# Antibody Fv substitutions against the response regulator PhoP

The target is the alkaline phosphatase synthesis transcriptional regulatory protein PhoP from Arcticibacter, possibly a single domain of it.

Target sequence: MKKKILVIEDDEDIQDILTLLLTEEGYEVVSSRDGKIVEDIKTILPDLVLCDIWVPTVKGSEICKIIKSDETTKHIPFILISTSIKLSNLALECGADDYIQKPFHIKEVTTLLKAYI

Starting antibody Fv: VH: DVQLQESGPSLVKPSQTLSLTCSVTGDTTKLLYISWIRKFPGNRLEYMGYVLLGVVTNYNPSLKSRISITRDTSKNQYYLDLNSVTTEDTATYYCANNPFEYWGQGTLVTVSA VL: DIVLTQSPATLSVTPGNSVSLSCRASQSVRKFLHWYQQKSHESPRLLIKYASERLSGIPSRFRGRGRGTRFRLSINSVETEDFGMYFCQQSFDDPYTFGGGTKLEIK

Co-folded model of the target and the binder:
Amino acid sequence: MKKKILVIEDDEDIQDILTLLLTEEGYEVVSSRDGKIVEDIKTILPDLVLCDIWVPTVKGSEICKIIKSDETTKHIPFILISTSIKLSNLALECGADDYIQKPFHIKEVTTLLKAYI
Amino acid sequence: DVQLQESGPSLVKPSQTLSLTCSVTGDTTKLLYISWIRKFPGNRLEYMGYVLLGVVTNYNPSLKSRISITRDTSKNQYYLDLNSVTTEDTATYYCANNPFEYWGQGTLVTVSA
Amino acid sequence: DIVLTQSPATLSVTPGNSVSLSCRASQSVRKFLHWYQQKSHESPRLLIKYASERLSGIPSRFRGRGRGTRFRLSINSVETEDFGMYFCQQSFDDPYTFGGGTKLEIK
């Protein structure tokens, strides 16, 4: 069964690039442009979450805190993606497992994912 | 539809704890956030804090350790406690569900000796 | 805290004319800026979310524009039910903050 990645990103171009990249690498991709998707985390049960900080409804840092607060989901690797210069501090504060600074190279994403799934 | 309604005392003495309840009726599956906002005399609005999915809380630093927002899911009720109030806490208090869309009617709380 | 400065503080308009309300943020809030209307003795009503997304049921005469630090709410052909207070609010950084408001009143 393919590993499932949840991509939460408001920017359509970045969303499309990540979906194409991850699909070509053999992953099943579930995508959302809205943080409300966190309500469905237990139905989706992804193997990893890639999440931008600034998405509508529920911010990426809040999504991270929700996922990490539940015994059934806290094991899921959570990776923040952002242009923020404070990304490493934000990742630490919300309990994210790692982060990717925008702009990124495609290999940077695939290499990092292999460390977690 | 979701309906929100604030309830609690309209008069509180200085140094006491202000305790308010937000009662939620209707389609509770839309209960993502419950936030508390207050409007001071002179029309200044202040976002006090929230509880997200009954689990994650975030409080305005200006309220520091004075504020607590909690949930009783068996009653579809959310609570605001604000400790050690002063006359500067006199305001109309609102609860809101899901950021930005649903508001209670508001309740005026006066802090006075 | 991100300060939102609304101008003008009061705007007098004859019904049928158009107006534009301004909200300026002390630092970028990207598009995480929302507009509310509050009439006397009523709760705030969300009109526009994320700078430009009008909520269902809000008349098309209300339009939001802007990003970063400068935002506007336009009301084309103001109607008598539009008079009241208008607030902007940012949800970019904690704590969320509101502007001081613009009172829209009949000329």
């Amino acid at each position: 069964m393919k590993k499932k990645i949840l991509v939460i990103e408001d920017d359509e171009d970045i969303q499309d690039i990540l979906t194409l990249l991850l699909t070509e690498e053999g992953y099943e991709v579930v995508s959302s442009r809205d943080g409300k998707i966190v309500e469905d985390i237990k139905t989706i049960l992804p193997d990893l979450v890639l999440c931008d900080i600034w998405v509508p409804t529920v911010k990426g840092s809040e999504i991270c805190k929700i996922i990490k607060s539940d015994e059934t989901t806290k094991h899921i690797p959570f990776i923040l993606i952002s242009t923020s210069i404070k990304l490493s501090n934000l990742a630490l504060e919300c309990g994210a497992d790692d982060y990717i600074q925008k702009p990124f190279h495609i290999k940077e994403v695939t290499t990092l994912l292999k460390a977690y799934i | 539809d979701v309906q929100l309604q604030e309830s609690g005392p309209s008069l509180v003495k200085p140094s006491q704890t202000l305790s308010l309840t937000c009662s939620v009726t209707g389609d509770t599956t839309k209960l993502l956030y419950i936030s508390w906002i207050r409007k001071f005399p002179g029309n200044r609005l202040e976002y006090m804090g929230y509880v997200l999915l009954g689990v994650v809380t975030n409080y305005n630093p200006s309220l520091k350790s004075r504020i607590s927002i909690t949930r009783d899911t068996s009653k579809n009720q959310y609570y605001l406690d604000l400790n050690s109030v002063t006359t500067e806490d006199t305001a109309t208090y609102y609860c809101a569900n899901n950021p930005f869309e649903y508001w209670g009617q508001g309740t005026l709380v006066t802090v006075s000796a | 805290d991100i300060v939102l400065t609304q101008s003008p503080a009061t705007l007098s308009v004859t019904p049928g004319n158009s107006v534009s309300l301004s909200c300026r943020a002390s630092q970028s809030v990207r598009k995480f800026l929302h507009w509310y209307q509050q009439k006397s003795h009523e709760s705030p009503r969300l009109l526009i979310k994320y700078a430009s997304e009008r909520l269902s049921g809000i008349p098309s005469r209300f339009r939001g524009r802007g990003r970063g630090t400068r935002f506007r709410l336009s009301i084309n052909s103001v109607e008598t039910e539009d008079f009241g207070m208008y607030f902007c609010q940012q949800s970019f950084d904690d704590p969320y903050t509101f502007g001081g408001g613009t009172k829209l009143e009949i000329k």

The site combines a loop running from target W54 to K59 with helical surface bearing E39, E62, K65 and I66, so it mixes hydrophobic patches with both kinds of charge. Numbering is sequential along each chain, and heavy-chain or light-chain marks an antibody residue.

Every structure here, and every gain, loss or tie, is a computational estimate, not a measurement. Each design is made from and compared with the reference, the best design so far.

## 1. Light-chain R30Q

Light-chain R30, in CDR-L1, lies against target W54 and hydrogen-bonds to target T83. After R30Q, the binder is predicted to hold the target about as tightly as the reference does. Glutamine keeps the W54 contact and loses the hydrogen bond, suggesting that the bond contributes little. R30 stays.

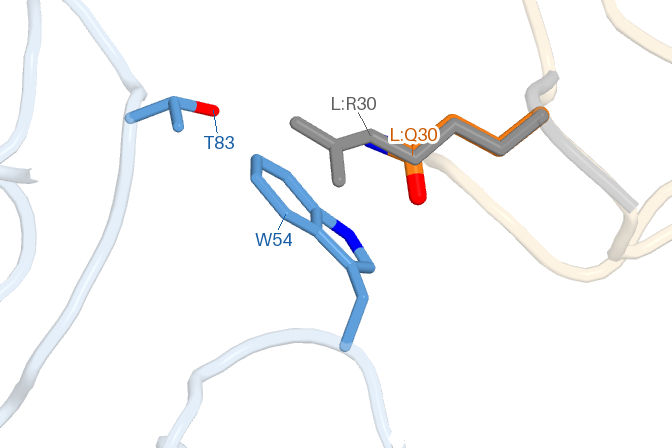
Light-chain R30Q beside target W54 and T83, with the old side chain gray, the new one orange and target residues blue. Here and below, any dashes link polar atoms that lie close in one sampled model; the text follows the consensus of the predictions, so the two can differ.

## 2. Heavy-chain Y50F + light-chain Y96R

Heavy-chain Y50 hydrogen-bonds to target E62, while light-chain Y96 only grazes target K59 and E62. With both substitutions, the modelled association is favored over the reference, and this design replaces it.

F50 has no hydroxyl and hardly reaches E62, but R96 forms a salt bridge with that glutamate. A charged partner plausibly serves E62 better than a neutral donor, despite the nearby positive K59. Neither substitution is tested alone, so they share the credit.

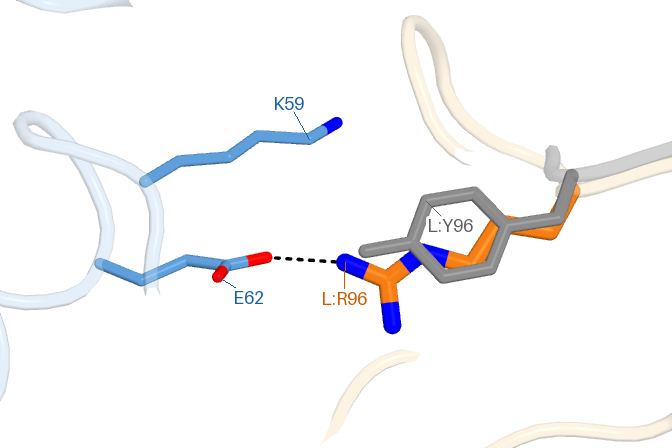
Light-chain Y96R with target K59 and E62.

## 3. Heavy-chain L32R + light-chain F92Y

Heavy-chain L32 rests on target E39. Light-chain F92 rests on target W54, and its backbone hydrogen-bonds to target K59. The pair greatly weakens predicted affinity and is dropped.

R32 adds a salt bridge to E39 and Y92 keeps both of its position's contacts, so the contacts do not explain the loss. An extra salt bridge is no guarantee of a better design.

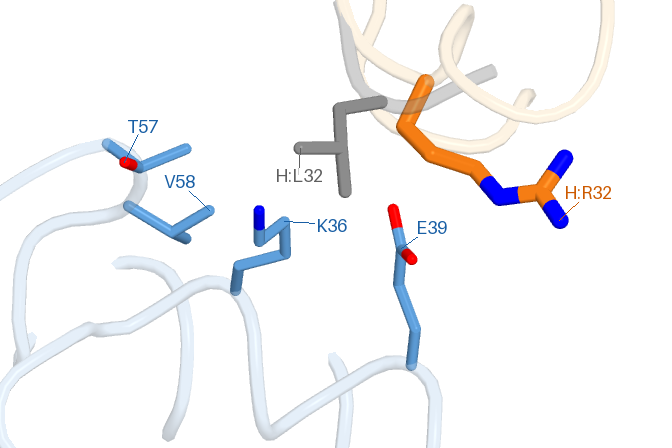
Heavy-chain L32R with target K36, E39, T57 and V58.

## 4. Light-chain F92L

Here light-chain F92, the partner of target W54 and K59, changes alone. Under F92L, computed binding is essentially unaffected, and the reference stands. Leucine still covers W54 and keeps the backbone bond to K59, so an aromatic ring appears unnecessary here.

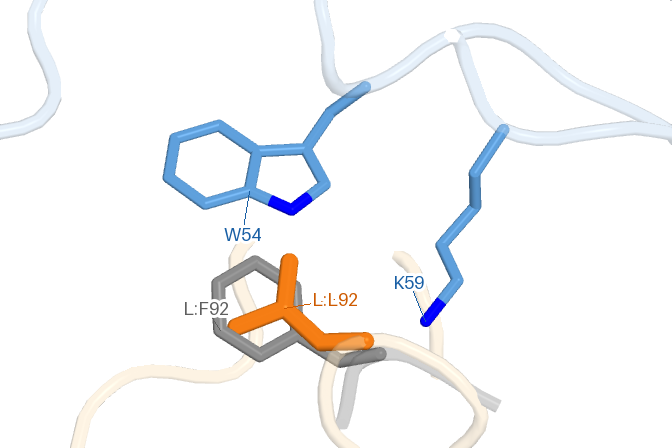
Light-chain F92L with target W54 and K59.

## 5. Light-chain R30K + D94H

Light-chain R30 contacts target W54 and T83. Light-chain D94, in CDR-L3, forms a salt bridge with target K59 while sitting near the like-charged target E62. The predicted interface is much worse than that of the reference, and the pair is discarded.

No reliable binding pose emerges. Because position 30 tolerates glutamine, suspicion falls on removing the negative charge that meets K59, though this pair cannot establish it.

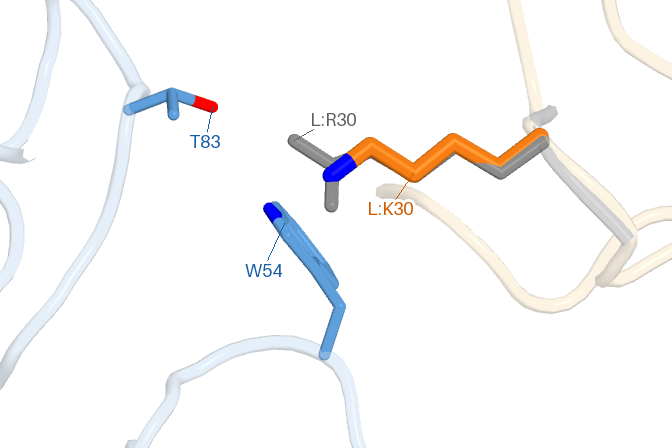
Light-chain R30K with target W54 and T83.

## 6. Heavy-chain L32P + light-chain K31P

Heavy-chain L32 touches target E39, and in the reference light-chain K31 forms a salt bridge with target D10. With two prolines, the binder is expected to hold on far more loosely, so neither is kept.

The complex cannot be modelled with confidence. Proline restricts the backbone and removes its amide hydrogen, which could distort either CDR-H1 or CDR-L1. It also cannot pair with D10.

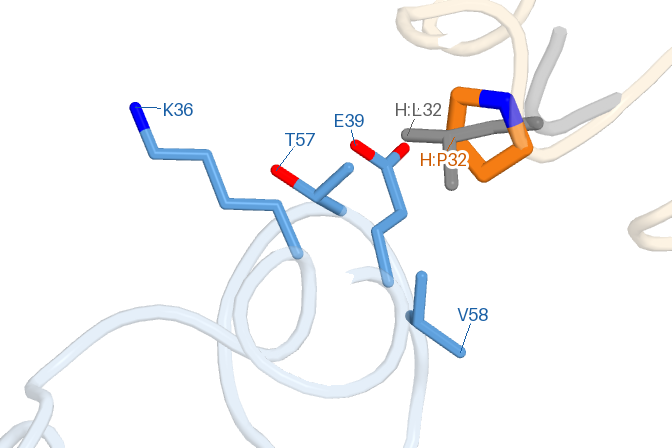
Heavy-chain L32P with target K36, E39, T57 and V58.

## 7. Light-chain Y50F

Light-chain Y50, in CDR-L2, lies on target P56 and hydrogen-bonds to the backbone of target T57. For the binder carrying Y50F, the predicted association is disfavored, and tyrosine stays.

The ring still meets P56, but the T57 bond is gone, and a new contact between heavy-chain L32 and target K36 does not compensate. Since only a hydroxyl is removed, its bond to the target loop very likely matters.

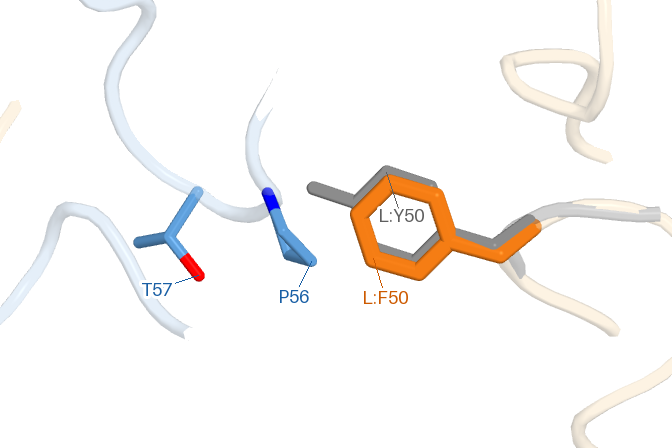
Light-chain Y50F with target P56 and T57.

## 8. Heavy-chain L52K + light-chain F92G

Heavy-chain L52, in CDR-H2, nestles against target V58, E62 and I66, while light-chain F92 covers target W54. Together the substitutions sharply lower predicted affinity and are rejected.

There is no dependable pose to inspect. Lysine could in principle pair with E62, but it brings charge to a partly hydrophobic patch, and glycine leaves no side chain for W54. Either could be responsible.

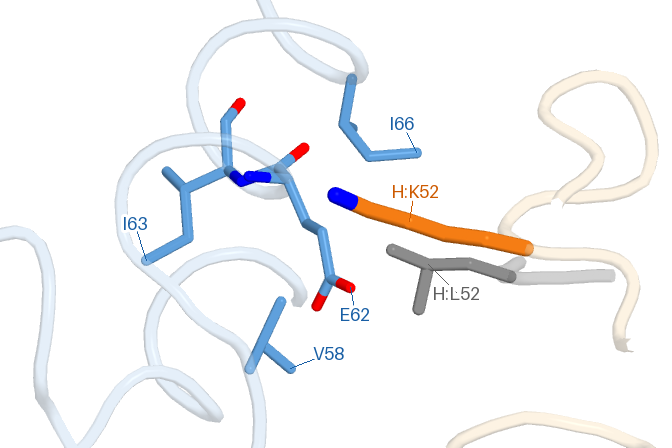
Heavy-chain L52K, laid onto the earlier design's pose, with target V58, E62, I63 and I66.

## 9. Heavy-chain L52I + light-chain Y50N

Heavy-chain L52 contacts target V58, E62 and I66, and light-chain Y50 engages target P56 and T57. Under this pair, modelled binding is much worse, and the reference is unchanged.

No convincing pose is found. Asparagine lacks the ring that covers P56 and is probably too short to reach T57 as tyrosine does. Isoleucine stays hydrophobic but branches closer to the backbone, which may add a cost.

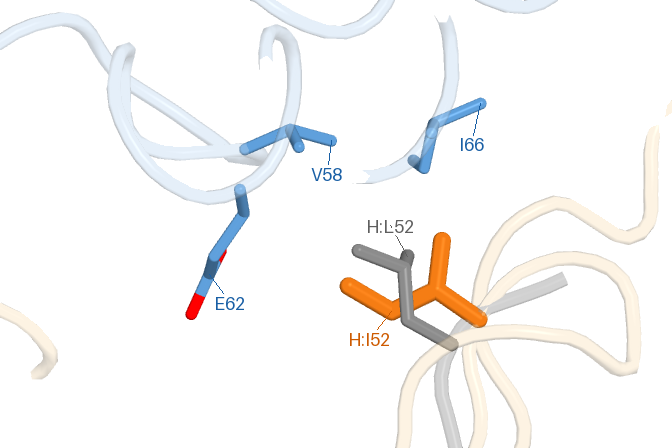
Heavy-chain L52I with target V58, E62 and I66.

## 10. Light-chain K31Y + F92L

Light-chain K31 pairs with target D10, and light-chain F92 contacts target W54 and K59. The computed interface is better than that of the reference, and both substitutions carry forward.

Y31 hydrogen-bonds to D10 in place of the salt bridge, L92 keeps its position's contacts, and light-chain R30 loses its bond to target T83. F92L alone is neutral on the same background, so K31Y probably supplies the gain. A rigid tyrosine may be easier to hold in place than a flexible lysine, though the contacts alone do not show why it is preferred.

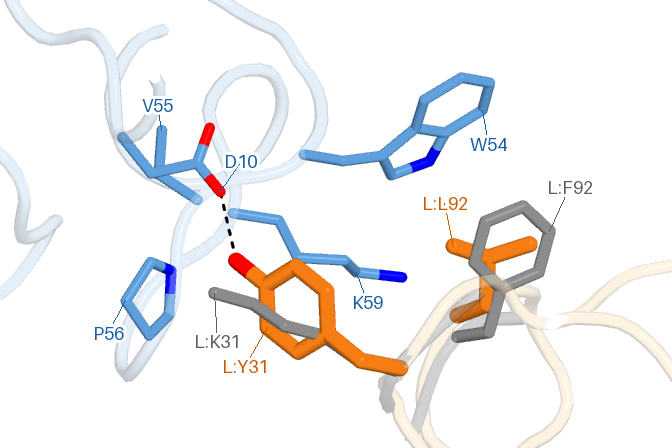
Light-chain K31Y + F92L with target D10, W54, V55, P56 and K59.

## 11. Heavy-chain V56I

Heavy-chain V56 sits against target K65 and I66. After V56I, the predicted grip on the target is about the same, and valine stays. Isoleucine touches the same residues, suggesting room for an extra carbon but little to gain from it.

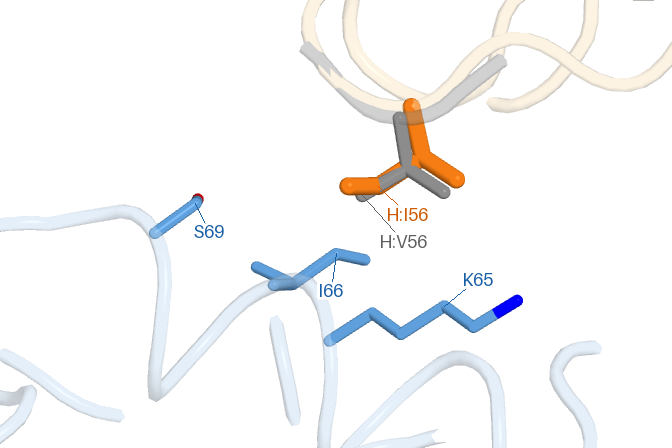
Heavy-chain V56I with target K65, I66 and S69.

## 12. Heavy-chain Y33I + light-chain R96F

Heavy-chain Y33 lies against target E62 and hydrogen-bonds both to it and to the target T57 backbone. Light-chain R96 supplies the salt bridge to E62. With this pair, the modelled association is less favorable than the reference's, and the design is set aside.

The binder adopts a different pose. I33 meets target K36 and E39, bonding to E39 through its backbone, and F96 rests on T57. Replacing two polar partners of E62 with hydrophobic side chains probably removes an anchor for the earlier orientation.

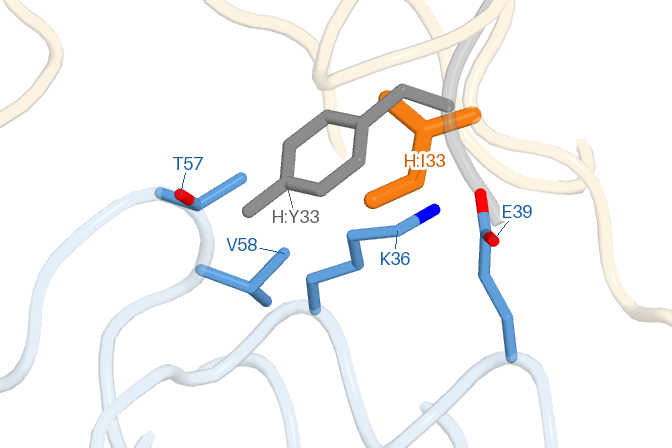
Heavy-chain Y33I, with the old binder laid onto the new pose, near target K36, E39, T57 and V58.

## 13. Light-chain L92W

Light-chain L92 covers target W54 and bonds to target K59 through its backbone. L92W greatly reduces predicted affinity, so leucine stays.

Tryptophan keeps both contacts, but its neighbors rearrange. Light-chain R30 leaves W54 and forms a salt bridge with target D10, while light-chain Y31 gains contact with target P56. The bulky indole may crowd the space around W54. A size limit would fit the equivalence of leucine and phenylalanine, and perhaps the poor result of the pair containing tyrosine.

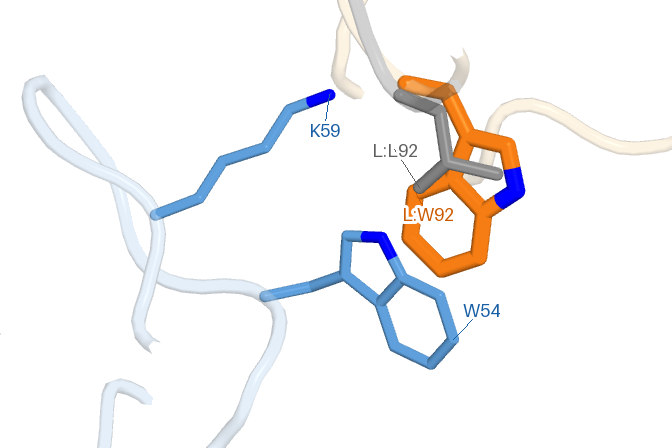
Light-chain L92W with target W54 and K59.

## 14. Light-chain S91K

In the reference, light-chain S91 makes only marginal contact with target K59. Under S91K, computed binding is far worse, and the substitution is dropped.

The variant has no trustworthy pose. A long, positive side chain may be hard to fit here and may be repelled by target K59 or light-chain R96.

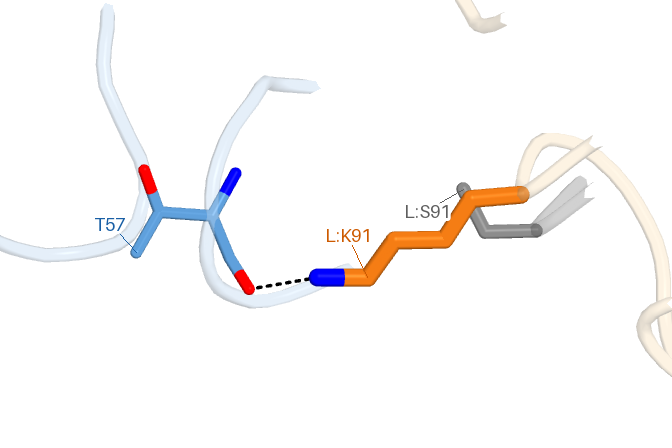
Light-chain S91K near target T57.

## 15. Heavy-chain L52V + light-chain D94M

Heavy-chain L52 now touches target E62 and I66, and light-chain D94 pairs with target K59. The predicted interface falls far below that of the reference, and neither substitution is retained.

Again the pose is unresolved. Valine shortens the reach toward the target helix, and methionine cannot form the salt bridge. Both designs that replace D94 fare badly, but each carries a second substitution.

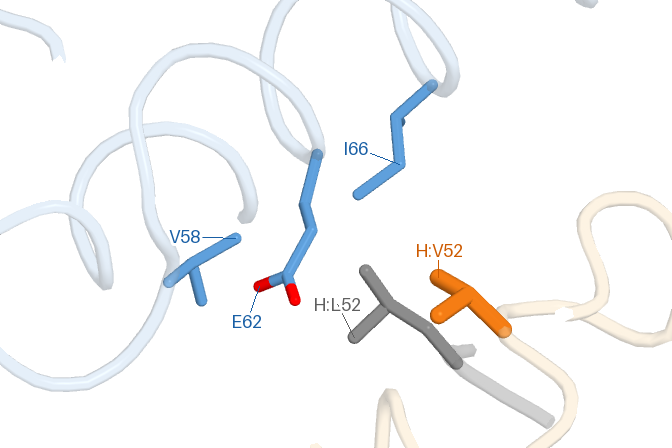
Heavy-chain L52V with target V58, E62 and I66.

## 16. Heavy-chain Y33D

Heavy-chain Y33 bonds to the target T57 backbone and both touches and bonds to target E62. After Y33D, the binder is predicted to hold on more loosely, and tyrosine stays.

D33 makes no consistent target contact. Heavy-chain N98 picks up a bond to the T57 backbone and heavy-chain L32 reaches target K36, without making up the loss. As with isoleucine here, the likely cost is the missing ring and hydroxyl, and aspartate also brings the same charge as E62.

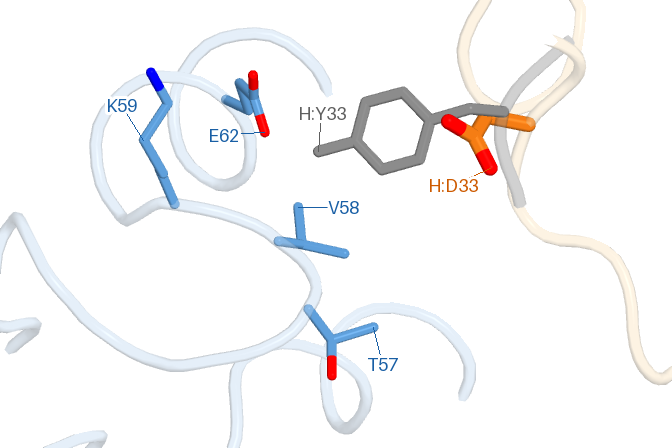
Heavy-chain Y33D with target T57, V58, K59 and E62.

## 17. Heavy-chain L52S + light-chain Y50R

Heavy-chain L52 meets target E62 and I66, while light-chain Y50 meets target P56 and T57. The predicted association for this pair is strongly disfavored, and the reference stands.

No pose is well supported. Serine offers little hydrophobic surface to I66, and flexible arginine is probably a poor stand-in for a ring on P56. Their separate effects are unknown.

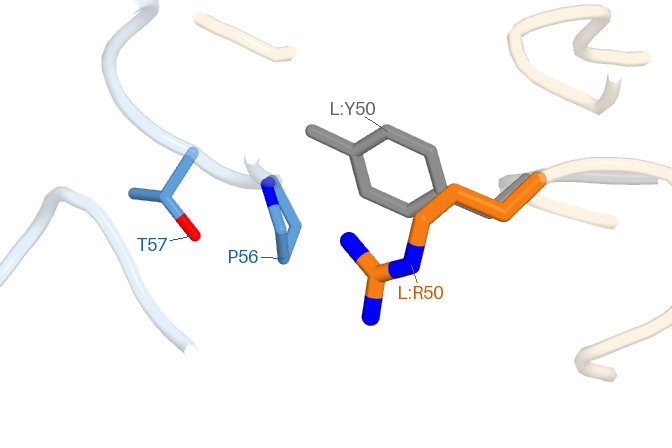
Heavy-chain L52S + light-chain Y50R, shown at light-chain position 50 laid onto the earlier design's pose, with target P56 and T57.

## 18. Light-chain S91D

Light-chain S91 only brushes target K59. S91D improves predicted affinity, and this design becomes the reference.

D91 also barely reaches K59, while light-chain R30 gains a salt bridge with target D10. That bridge appears with L92W too, so it is unlikely to be the whole explanation. Negative charge near target K59 and light-chain R96 may be favorable, which would also fit the opposite result with lysine.

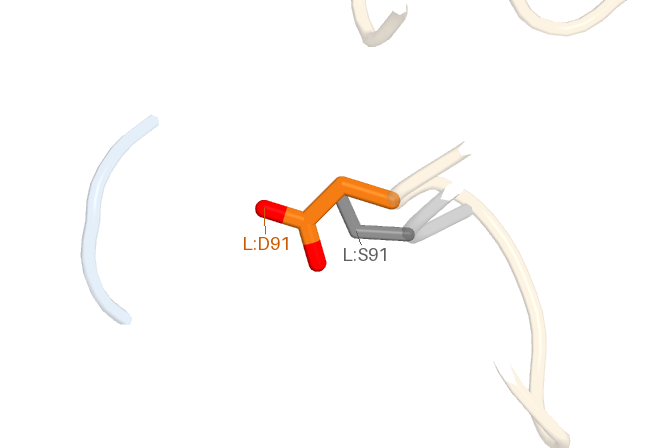
Light-chain S91D, with no target residue close enough to be drawn.

## The best design

Design 18 is the best overall, carrying heavy-chain Y50F and light-chain K31Y + S91D + F92L + Y96R. It is predicted to bind far better than the starting Fv, with moderate confidence in the modelled interface.

Final sequence: VH: DVQLQESGPSLVKPSQTLSLTCSVTGDTTKLLYISWIRKFPGNRLEYMGFVLLGVVTNYNPSLKSRISITRDTSKNQYYLDLNSVTTEDTATYYCANNPFEYWGQGTLVTVSA VL: DIVLTQSPATLSVTPGNSVSLSCRASQSVRYFLHWYQQKSHESPRLLIKYASERLSGIPSRFRGRGRGTRFRLSINSVETEDFGMYFCQQDLDDPRTFGGGTKLEIK

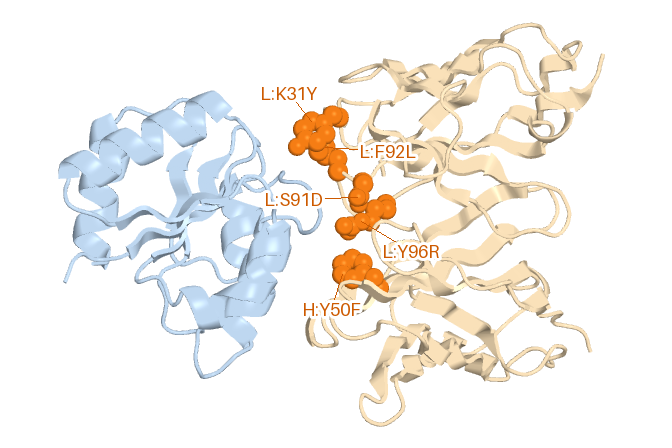
The final complex, with the target pale blue, the binder pale orange and side chains that differ from the start as orange spheres.

## What this target wants from a binder

Along the target loop, the predictions favor tyrosine at light-chain 50, with its ring on P56 and its hydroxyl bonded to the T57 backbone. Target W54 is covered by light-chain R30, F32 and a moderately sized hydrophobic residue at 92, either leucine or phenylalanine. Near target D10, they favor tyrosine at light-chain 31.

The neighboring target charges appear to want complementary partners: aspartates at light-chain 91 and 94 near K59, and light-chain R96 with heavy-chain Y33 for E62. R96 is supported only in combination with heavy-chain F50. Target I66 is met by hydrophobic heavy-chain L52, L53, V55 and V56, with isoleucine equally acceptable at 56.

The predictions argue against tryptophan at light-chain 92, lysine at light-chain 91, and losing the tyrosine at light-chain 50 or heavy-chain 33. Heavy-chain L32 and L52 and light-chain D94 are safest kept, and prolines in CDR-H1 and CDR-L1 safest avoided, although that evidence comes entirely from paired substitutions.